# Nanobody design against a bacterial CSD domain-containing protein

Target, a bacterial CSD domain-containing protein: MSDRQTGTVKWFDRVKGYGFIVQAQGPELFVHHKSVNGGHAVKQLIAGQPVSYIAAEGKLGKGMQAEHVEAL

Starting nanobody, numbered sequentially along the chain: QVQLQESGGGLVQAGGSLRLSCAASGYTSSITSMGWYRQAPGKEREFVAAIDRGGTTYYADSVKGRFTISRDNAKNTVYLQMNSLKPEDTAVYYCAAIVRRRGLGTYWGQGTQVTVSS

A model of the two together, with the target as the first chain:
């Protein structure tokens, strides 16, 4: 059963729409802009920004990714 | 529908202190956290500090121990006390509010310049 975790954005490329999150425990976690929750025009993350997220295994054996990412 | 007004920026010598303020107005009941970001010339905007509705604070590693964020709930205002300032802290500082209204969103202030001279 997955719970929300807290981490920080390592970097996020606003042109390519992806980046990485530093977790409190474990390796850095890939984040795609489509996995960032938001109701406004641009769903982009900023370096250093605290976030909450759910760590989940990506499709096609891509490894762990961050999903349901929310800025804190 | 949320407006943010920063104040308190200026020129200060290295080792000095400044206190930034950010007052929120408009639909402030939907704000879940407020914080500060900064952007130096030629660099990407970066996180500095935030405080959420529950009072939990977050700091970038580069400012821990030197900067303190606080909130006055009665005034919908957050403060950033910046001590032991360094030239590398020179940047435009932006207030941000995270709002949960029809999903999450971020509102930004216009920014206030902080210049730290040697």
């Amino acid at each position: 059963m997955s719970d929300r975790q807290t981490g920080t954005v390592k970097w996020f490329d606003r042109v390519k729409g992806y980046g990485f999150i530093v977790q409190a425990q474990g390796p850095e976690l890939f984040v795609h802009h489509k996995s960032v929750n938001g109701g406004h025009a641009v769903k982009q993350l900023i370096a250093g920004q605290p976030v909450s997220y759910i760590a989940a295994e990506g499709k096609l054996g891509k490894g762990m990714q961050a999903e349901h990412v929310e800025a804190l | 529908q949320v407006q943010l007004q920063e104040s308190g920026g200026g020129l200060v010598q290295a080792g000095g202190s400044l206190r930034l303020s950010c007052a929120a107005s408009g639909y402030t009941s939907s704000i879940t956290s407020m914080g500060w970001y900064r952007q130096a010339p030629g660099k990407e905007r970066e996180f500095v500090a935030a405080i959420d509705r529950g009072g939990t604070t977050y700091y970038a590693d580069s400012v821990k121990g030197r900067f303190t964020i606080s909130r006055d709930n009665a005034k919908n205002t957050v403060y950033l006390q910046m001590n032991s300032l360094k030239p590398e802290d020179t940047a435009v500082y932006y207030c941000a509010a995270i709002v949960r209204r029809r999903g999450l969103g971020t509102y930004w202030g216009q920014g206030t310049q902080v210049t730290v001279s040697s």

All structures and effects on binding described here come from computational prediction, not from laboratory measurement.

1. With binder Arg100 changed to His, the mutant is predicted to underperform the template, meaning the best design so far, here the starting nanobody. Arg100, in CDR3, forms a salt bridge with target Glu70. His100 rests against Glu70 and hydrogen bonds to the backbone of target Ala71, but histidine is shorter and mostly uncharged at neutral pH. Its contacts apparently do not make up for the lost charge pair, and Arg100 stays.

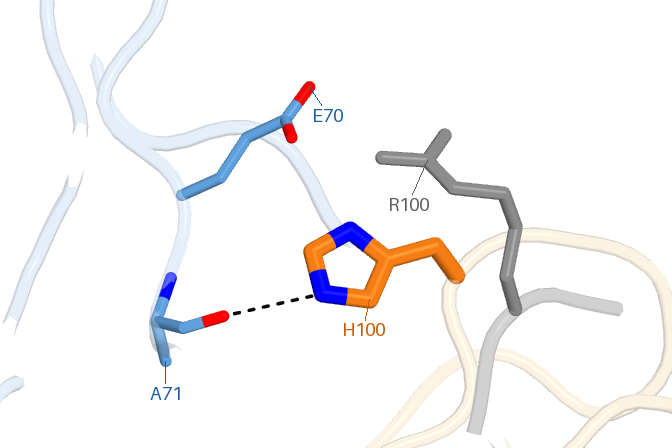
Arg100 to His, with the old side chain in gray, the new one in orange, and target Glu70 and Ala71 in blue. Here and below, any dashes link polar atoms that lie close in one sampled model; only those that persist from model to model count as bonds in the text.

2. Once binder Ser33 is mutated to Ala, the predicted interaction with the target is severely undermined. Ser33, in CDR1, only grazes target Leu72, yet the mutant cannot be placed on the target with confidence. So light a contact does not explain so large a loss. Alanine lacks only the hydroxyl, which may help to hold the binder's own surface in shape.

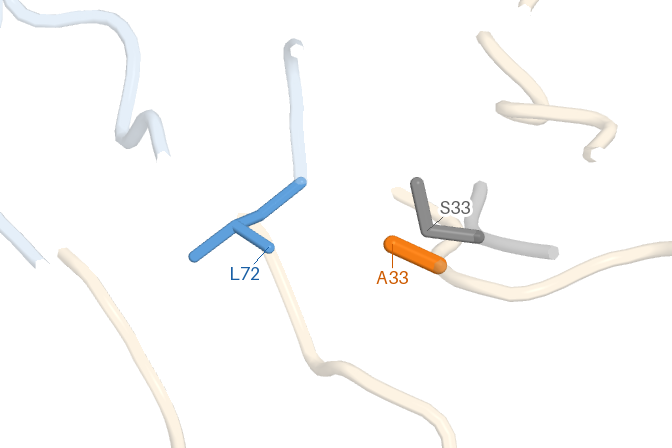
Ser33 to Ala, beside target Leu72.

3. Checked in silico, binder Ser33 to Thr with Leu104 to Tyr looks like a downgrade. Thr33 sits more fully against target Leu72 than serine does. In CDR3, Leu104 lies against target Glu70 and shares a backbone hydrogen bond with target Gly39. Tyr104 loses that bond, instead contacting target Gly38, Glu70 and Ala71 and hydrogen bonding to the Ala71 backbone. The larger ring may pull the loop off its backbone anchor, but the effects of the two mutations cannot be separated. Neither is kept.

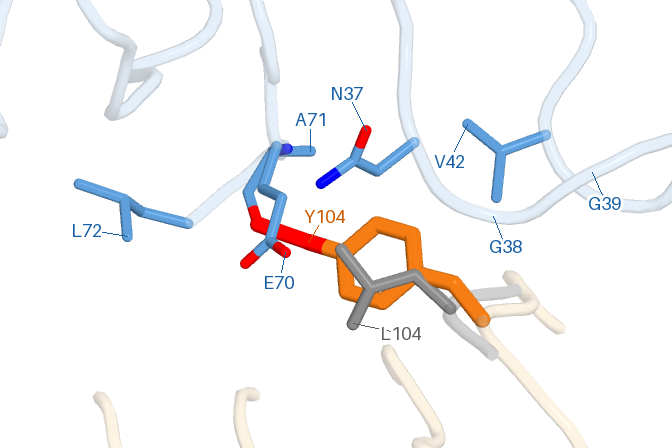
Leu104 to Tyr, among target residues including Gly38, Gly39, Glu70 and Ala71.

4. With binder Gly105 to Asn in place, the mutant is predicted to outbind the template. Gly105, in CDR3, has no consistent contact with the target, whereas Asn105 brushes target Gly39 and Val42. Elsewhere, binder framework residue Tyr37 gains packing against target Gln49, already its hydrogen bond partner. The direct contacts are light, so the benefit may be indirect: replacing a flexible glycine could steady the loop beside the backbone bond made by binder Leu104. This mutant becomes the template.

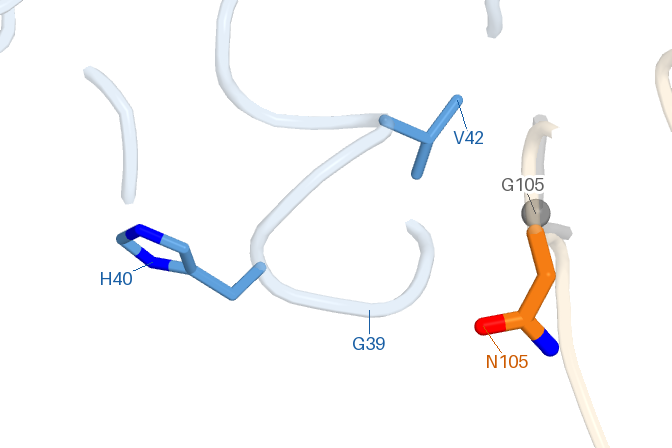
Gly105 to Asn, with target Gly39, His40 and Val42.

5. Once binder Ser33 is changed to Leu, the modelled interaction is greatly weakened. Serine's faint contact with target Leu72 gives way to a complex with no reliable arrangement. A leucine might seem a natural partner for another leucine, but both a smaller and a larger nonpolar side chain now fare badly here. This suggests that the position needs serine's hydroxyl, perhaps along with its small size.

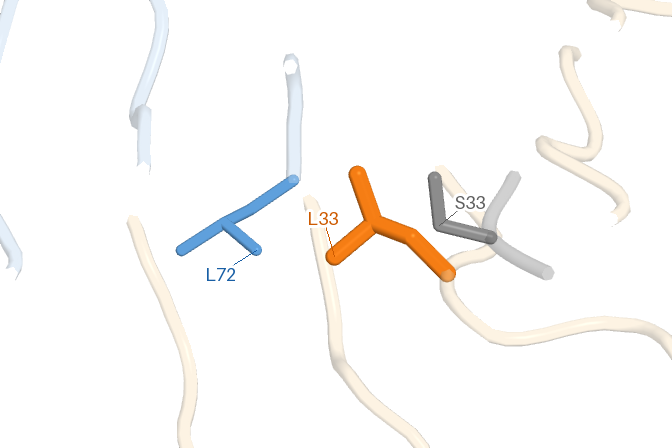
Ser33 to Leu, beside target Leu72.

6. In silico, binder Ile98 to Ala looks like a major downgrade. Ile98, in CDR3, nestles against target Ala71 and Leu72 at the end of the chain, while Ala98 makes no lasting contact. A lone methyl group is probably too short to cover this hydrophobic patch, and the size of the loss marks Ile98 as a main support of the predicted interface.

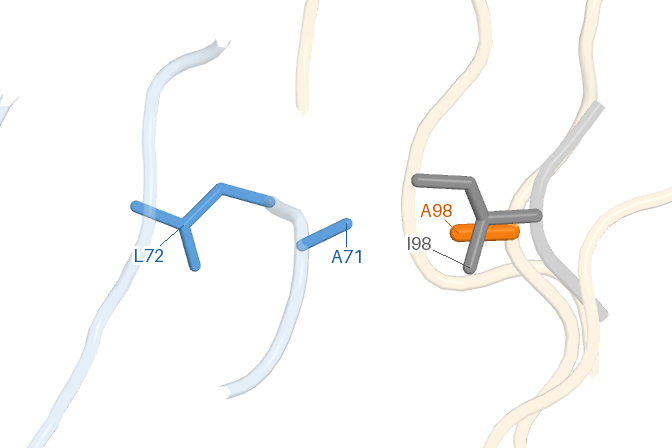
Ile98 to Ala, with target Ala71 and Leu72.

7. With binder Arg100 mutated to Asp, the design is expected to bind less well than the template. The salt bridge to target Glu70 disappears, and Asp100 finds no steady partner. A short, negative side chain cannot pair with glutamate and may be repelled by it. Together with the histidine result, this points to a preference for a long, positively charged residue.

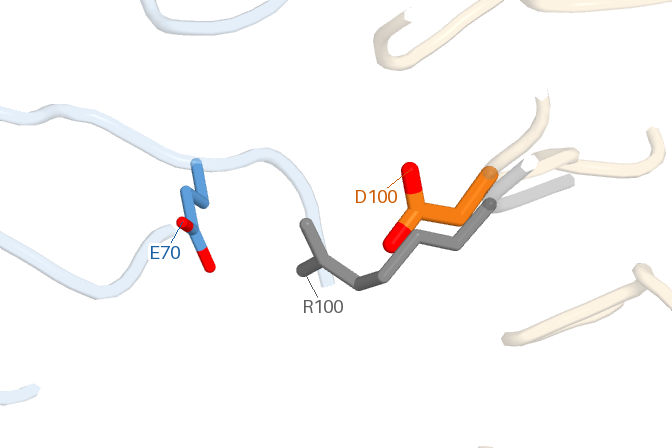
Arg100 to Asp, with target Glu70.

8. Once binder Ser33 to Leu and Thr106 to Leu are made together, the predicted interaction is badly undermined. In the template, Ser33 lightly touches target Leu72, and Thr106, in CDR3, lightly touches target Val42. The double mutant has no dependable placement. Leu33 alone already causes a large loss in mutant 5, so this result says little about Leu106 except that it does not rescue the design.

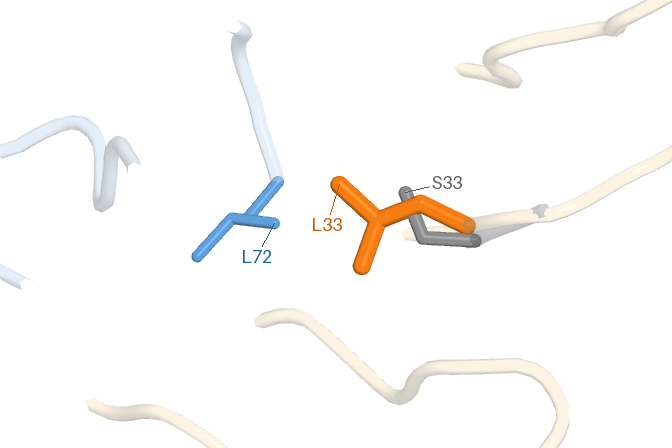
Ser33 to Leu near target Leu72, with the mutant laid onto the template's pose.

9. Checked computationally, binder Leu104 to Ala looks like a step down. Ala104 retains the backbone hydrogen bond with target Gly39 but gives up leucine's packing against target Glu70. The position therefore seems to do two jobs: its backbone anchors CDR3, and its side chain adds contact with the same glutamate that binder Arg100 engages. Leu104 stays.

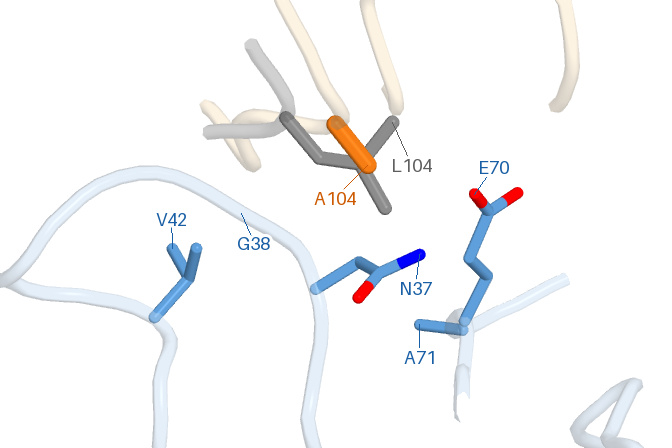
Leu104 to Ala, with target Asn37, Gly38, Val42, Glu70 and Ala71.

10. With binder Tyr58 to Ile in place, the mutant is predicted to fall far short of the template. Tyr58, in CDR2, lies against target Pro50, and with isoleucine the binding mode becomes uncertain. Aromatic rings often stack well on proline. A branched aliphatic side chain offers neither that flat face nor the same reach, so hydrophobicity alone is probably not enough here.

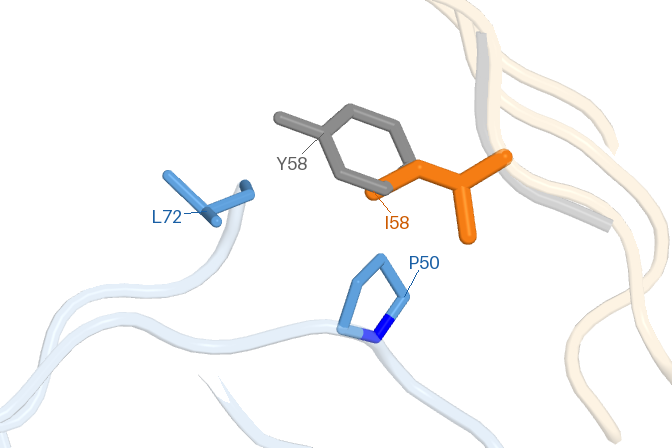
Tyr58 to Ile, with target Pro50 and Leu72.

11. Once binder Ile98 to Met and Arg100 to Gly are made, the computed interaction is much weaker. Met98 keeps isoleucine's contact with target Ala71 but loses the one with target Leu72. Gly100 gives up the salt bridge to target Glu70 and makes no regular contact in its place. Both losses fall on the same short stretch of the target and may add up, though neither mutation is tested alone.

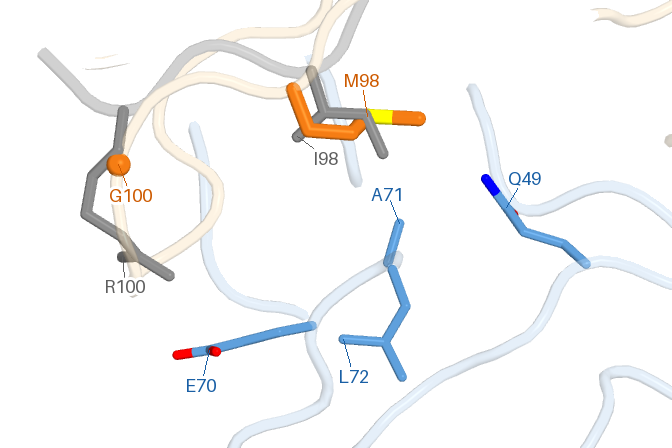
Ile98 to Met and Arg100 to Gly, with target Gln49, Glu70, Ala71 and Leu72.

12. Checked in silico, binder Asp52 to Leu with Arg53 to Lys looks like an upgrade. Neither original CDR2 residue has a steady contact with the target. Leu52 now packs against target Leu72, Lys53 remains unengaged, and binder Tyr58 gains a contact with target Thr6. Replacing a carboxylate with a hydrocarbon beside a target leucine is a plausible source of the gain, although the pair does not isolate it. Both mutations enter the template, joining Asn105.

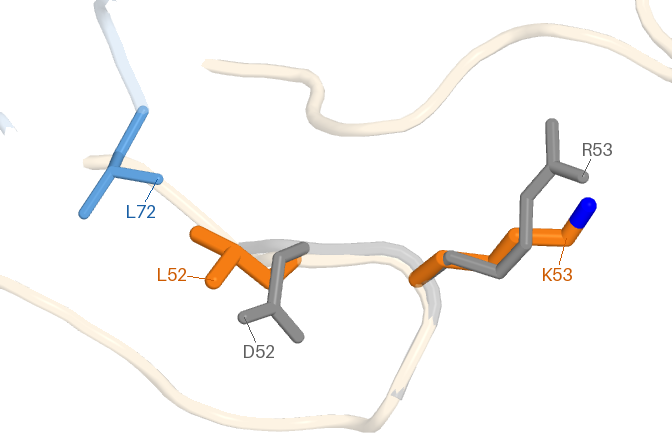
Asp52 to Leu and Arg53 to Lys, with target Leu72.

13. With binder Thr106 changed to Ile, the mutant is expected to outbind the template. Thr106 only skims target Val42, whereas Ile106 settles against both Ala41 and Val42 in a helical part of the target. Isoleucine keeps threonine's branched shape but has an ethyl group in place of the hydroxyl, which likely suits these two nonpolar side chains better. Ile106 is carried forward.

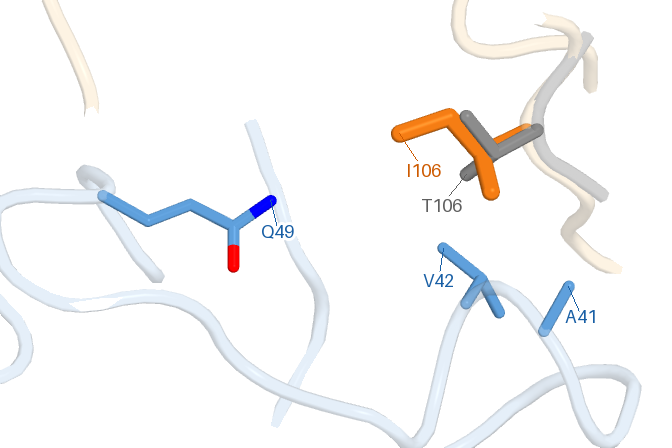
Thr106 to Ile, with target Ala41, Val42 and Gln49.

14. Once binder Lys53 to Arg and Gly103 to Thr are made, the predicted interaction is preserved at about the template's level. Position 53 has no stable target contact with either side chain. In CDR3, Thr103 just reaches target Gly38 and Gly39, where glycine has no consistent contact. Unless the two effects cancel, neither mutation matters much, which fits the idea that Leu52 supplies the gain in mutant 12. The template keeps Lys53 and Gly103.

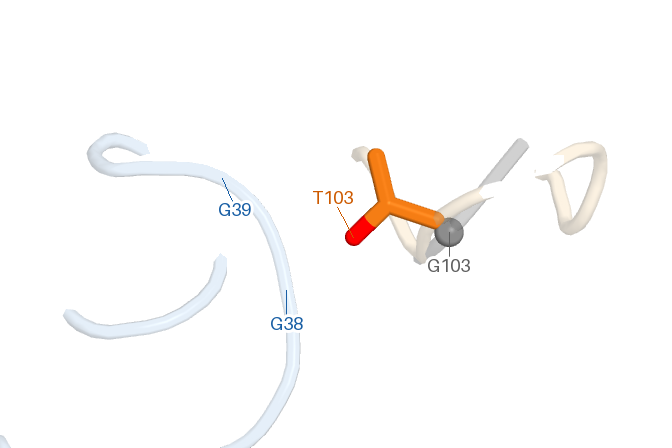
Gly103 to Thr, with target Gly38 and Gly39.

15. In silico, binder Tyr58 to Asp looks like a steep downgrade. In the current template, Tyr58 spans target Thr6, Pro50 and Leu72, and with aspartate no trustworthy complex emerges. A small charged group is poorly suited to covering this largely nonpolar surface. Since isoleucine also does badly, the broad aromatic ring is probably what counts.

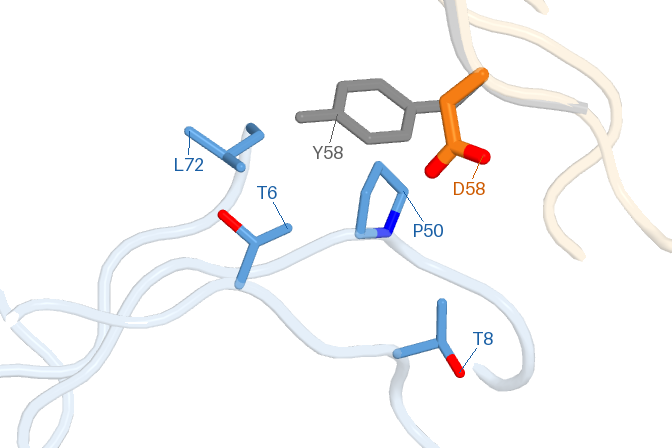
Tyr58 to Asp, with the mutant laid onto the template's pose near target Thr6, Thr8, Pro50 and Leu72.

16. With binder Ile98 to Glu in place, the mutant is predicted to underperform the template by a wide margin. Ile98 covers target Ala71 and Leu72, while the glutamate version cannot be positioned reliably. Burying a carboxylate against these nonpolar side chains would strip it of water without supplying a countercharge. Along with the alanine and methionine mutants, this suggests a need for a hydrophobic side chain shaped to meet both target residues.

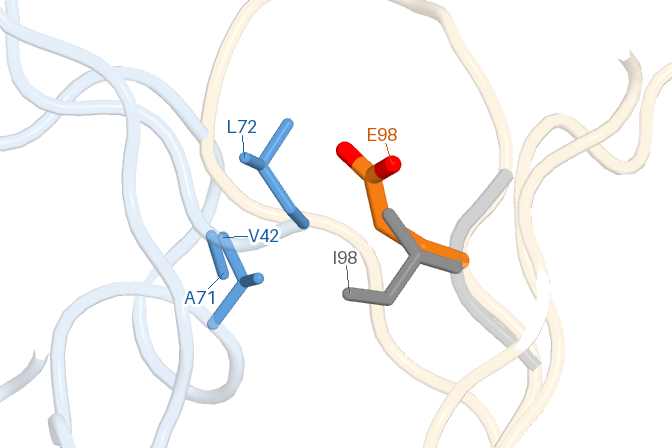
Ile98 to Glu, with the mutant laid onto the template's pose near target Val42, Ala71 and Leu72.

17. Once binder Ser33 to Lys and Leu52 to Ile are made, the modelled interaction is sharply undermined. In the template both residues meet target Leu72, Ser33 marginally and Leu52 more fully, but the mutant has no well-defined placement. Given the earlier results at position 33, the long, charged lysine is the likelier cause. Isoleucine branches closer to the backbone than leucine and could also disturb the fit, so its part remains open. Neither mutation is kept.

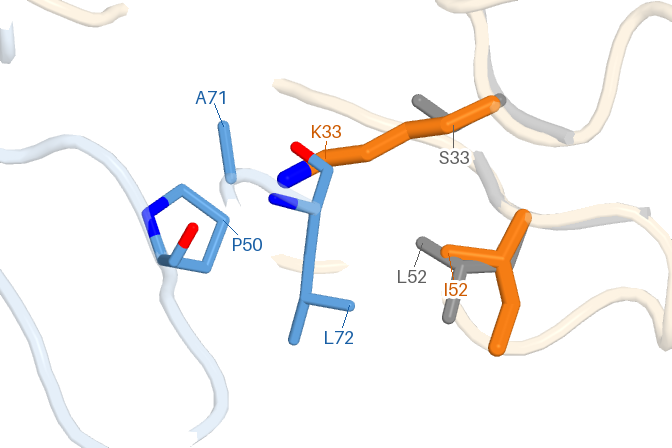
Ser33 to Lys and Leu52 to Ile, with the mutant laid onto the template's pose near target Pro50, Ala71 and Leu72.

The best design overall is mutant 13, which carries Asp52 to Leu, Arg53 to Lys, Gly105 to Asn and Thr106 to Ile. It is predicted to be far better than the starting nanobody, and its interface is modelled with confidence.

Final sequence: QVQLQESGGGLVQAGGSLRLSCAASGYTSSITSMGWYRQAPGKEREFVAAILKGGTTYYADSVKGRFTISRDNAKNTVYLQMNSLKPEDTAVYYCAAIVRRRGLNIYWGQGTQVTVSS

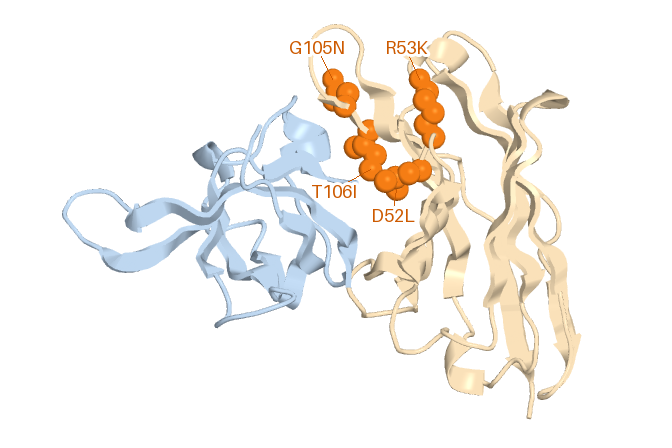
The whole final complex, with the target in pale blue, the binder in pale orange, and the side chains that differ from the start as orange spheres.

The predictions favor a binder that surrounds the end of the target chain with nonpolar side chains and pairs with the charge beside it. Binder Ile98 supplies branched hydrophobic bulk against target Ala71 and Leu72, binder Leu52 adds to the cover on Leu72, and binder Tyr58 lays an aromatic ring across target Thr6, Pro50 and Leu72. A long, positive side chain at binder position 100 meets target Glu70.

Further along CDR3, the predictions favor Leu104, which bonds through its backbone to target Gly39 and, in the final design, packs against target Val42 and Glu70. They also prefer asparagine to glycine at binder position 105, and a nonpolar isoleucine at 106 facing target Ala41 and Val42. The binder framework completes the interface: Tyr37 contacts target Ile46 and Gln49, Trp108 contacts target Ile46, and Phe47 lies along target Gly48 to Pro50 with a backbone hydrogen bond to target Ala47. No mutant tests these three, so keeping them is the cautious choice.

The changes that the predictions disfavor are shrinking or charging binder position 98, removing the ring at 58, losing the positive charge at 100 and trimming the side chain at 104. Binder Ser33 is also best left alone: it scarcely reaches the target, yet every mutant that replaces it is predicted to bind worse.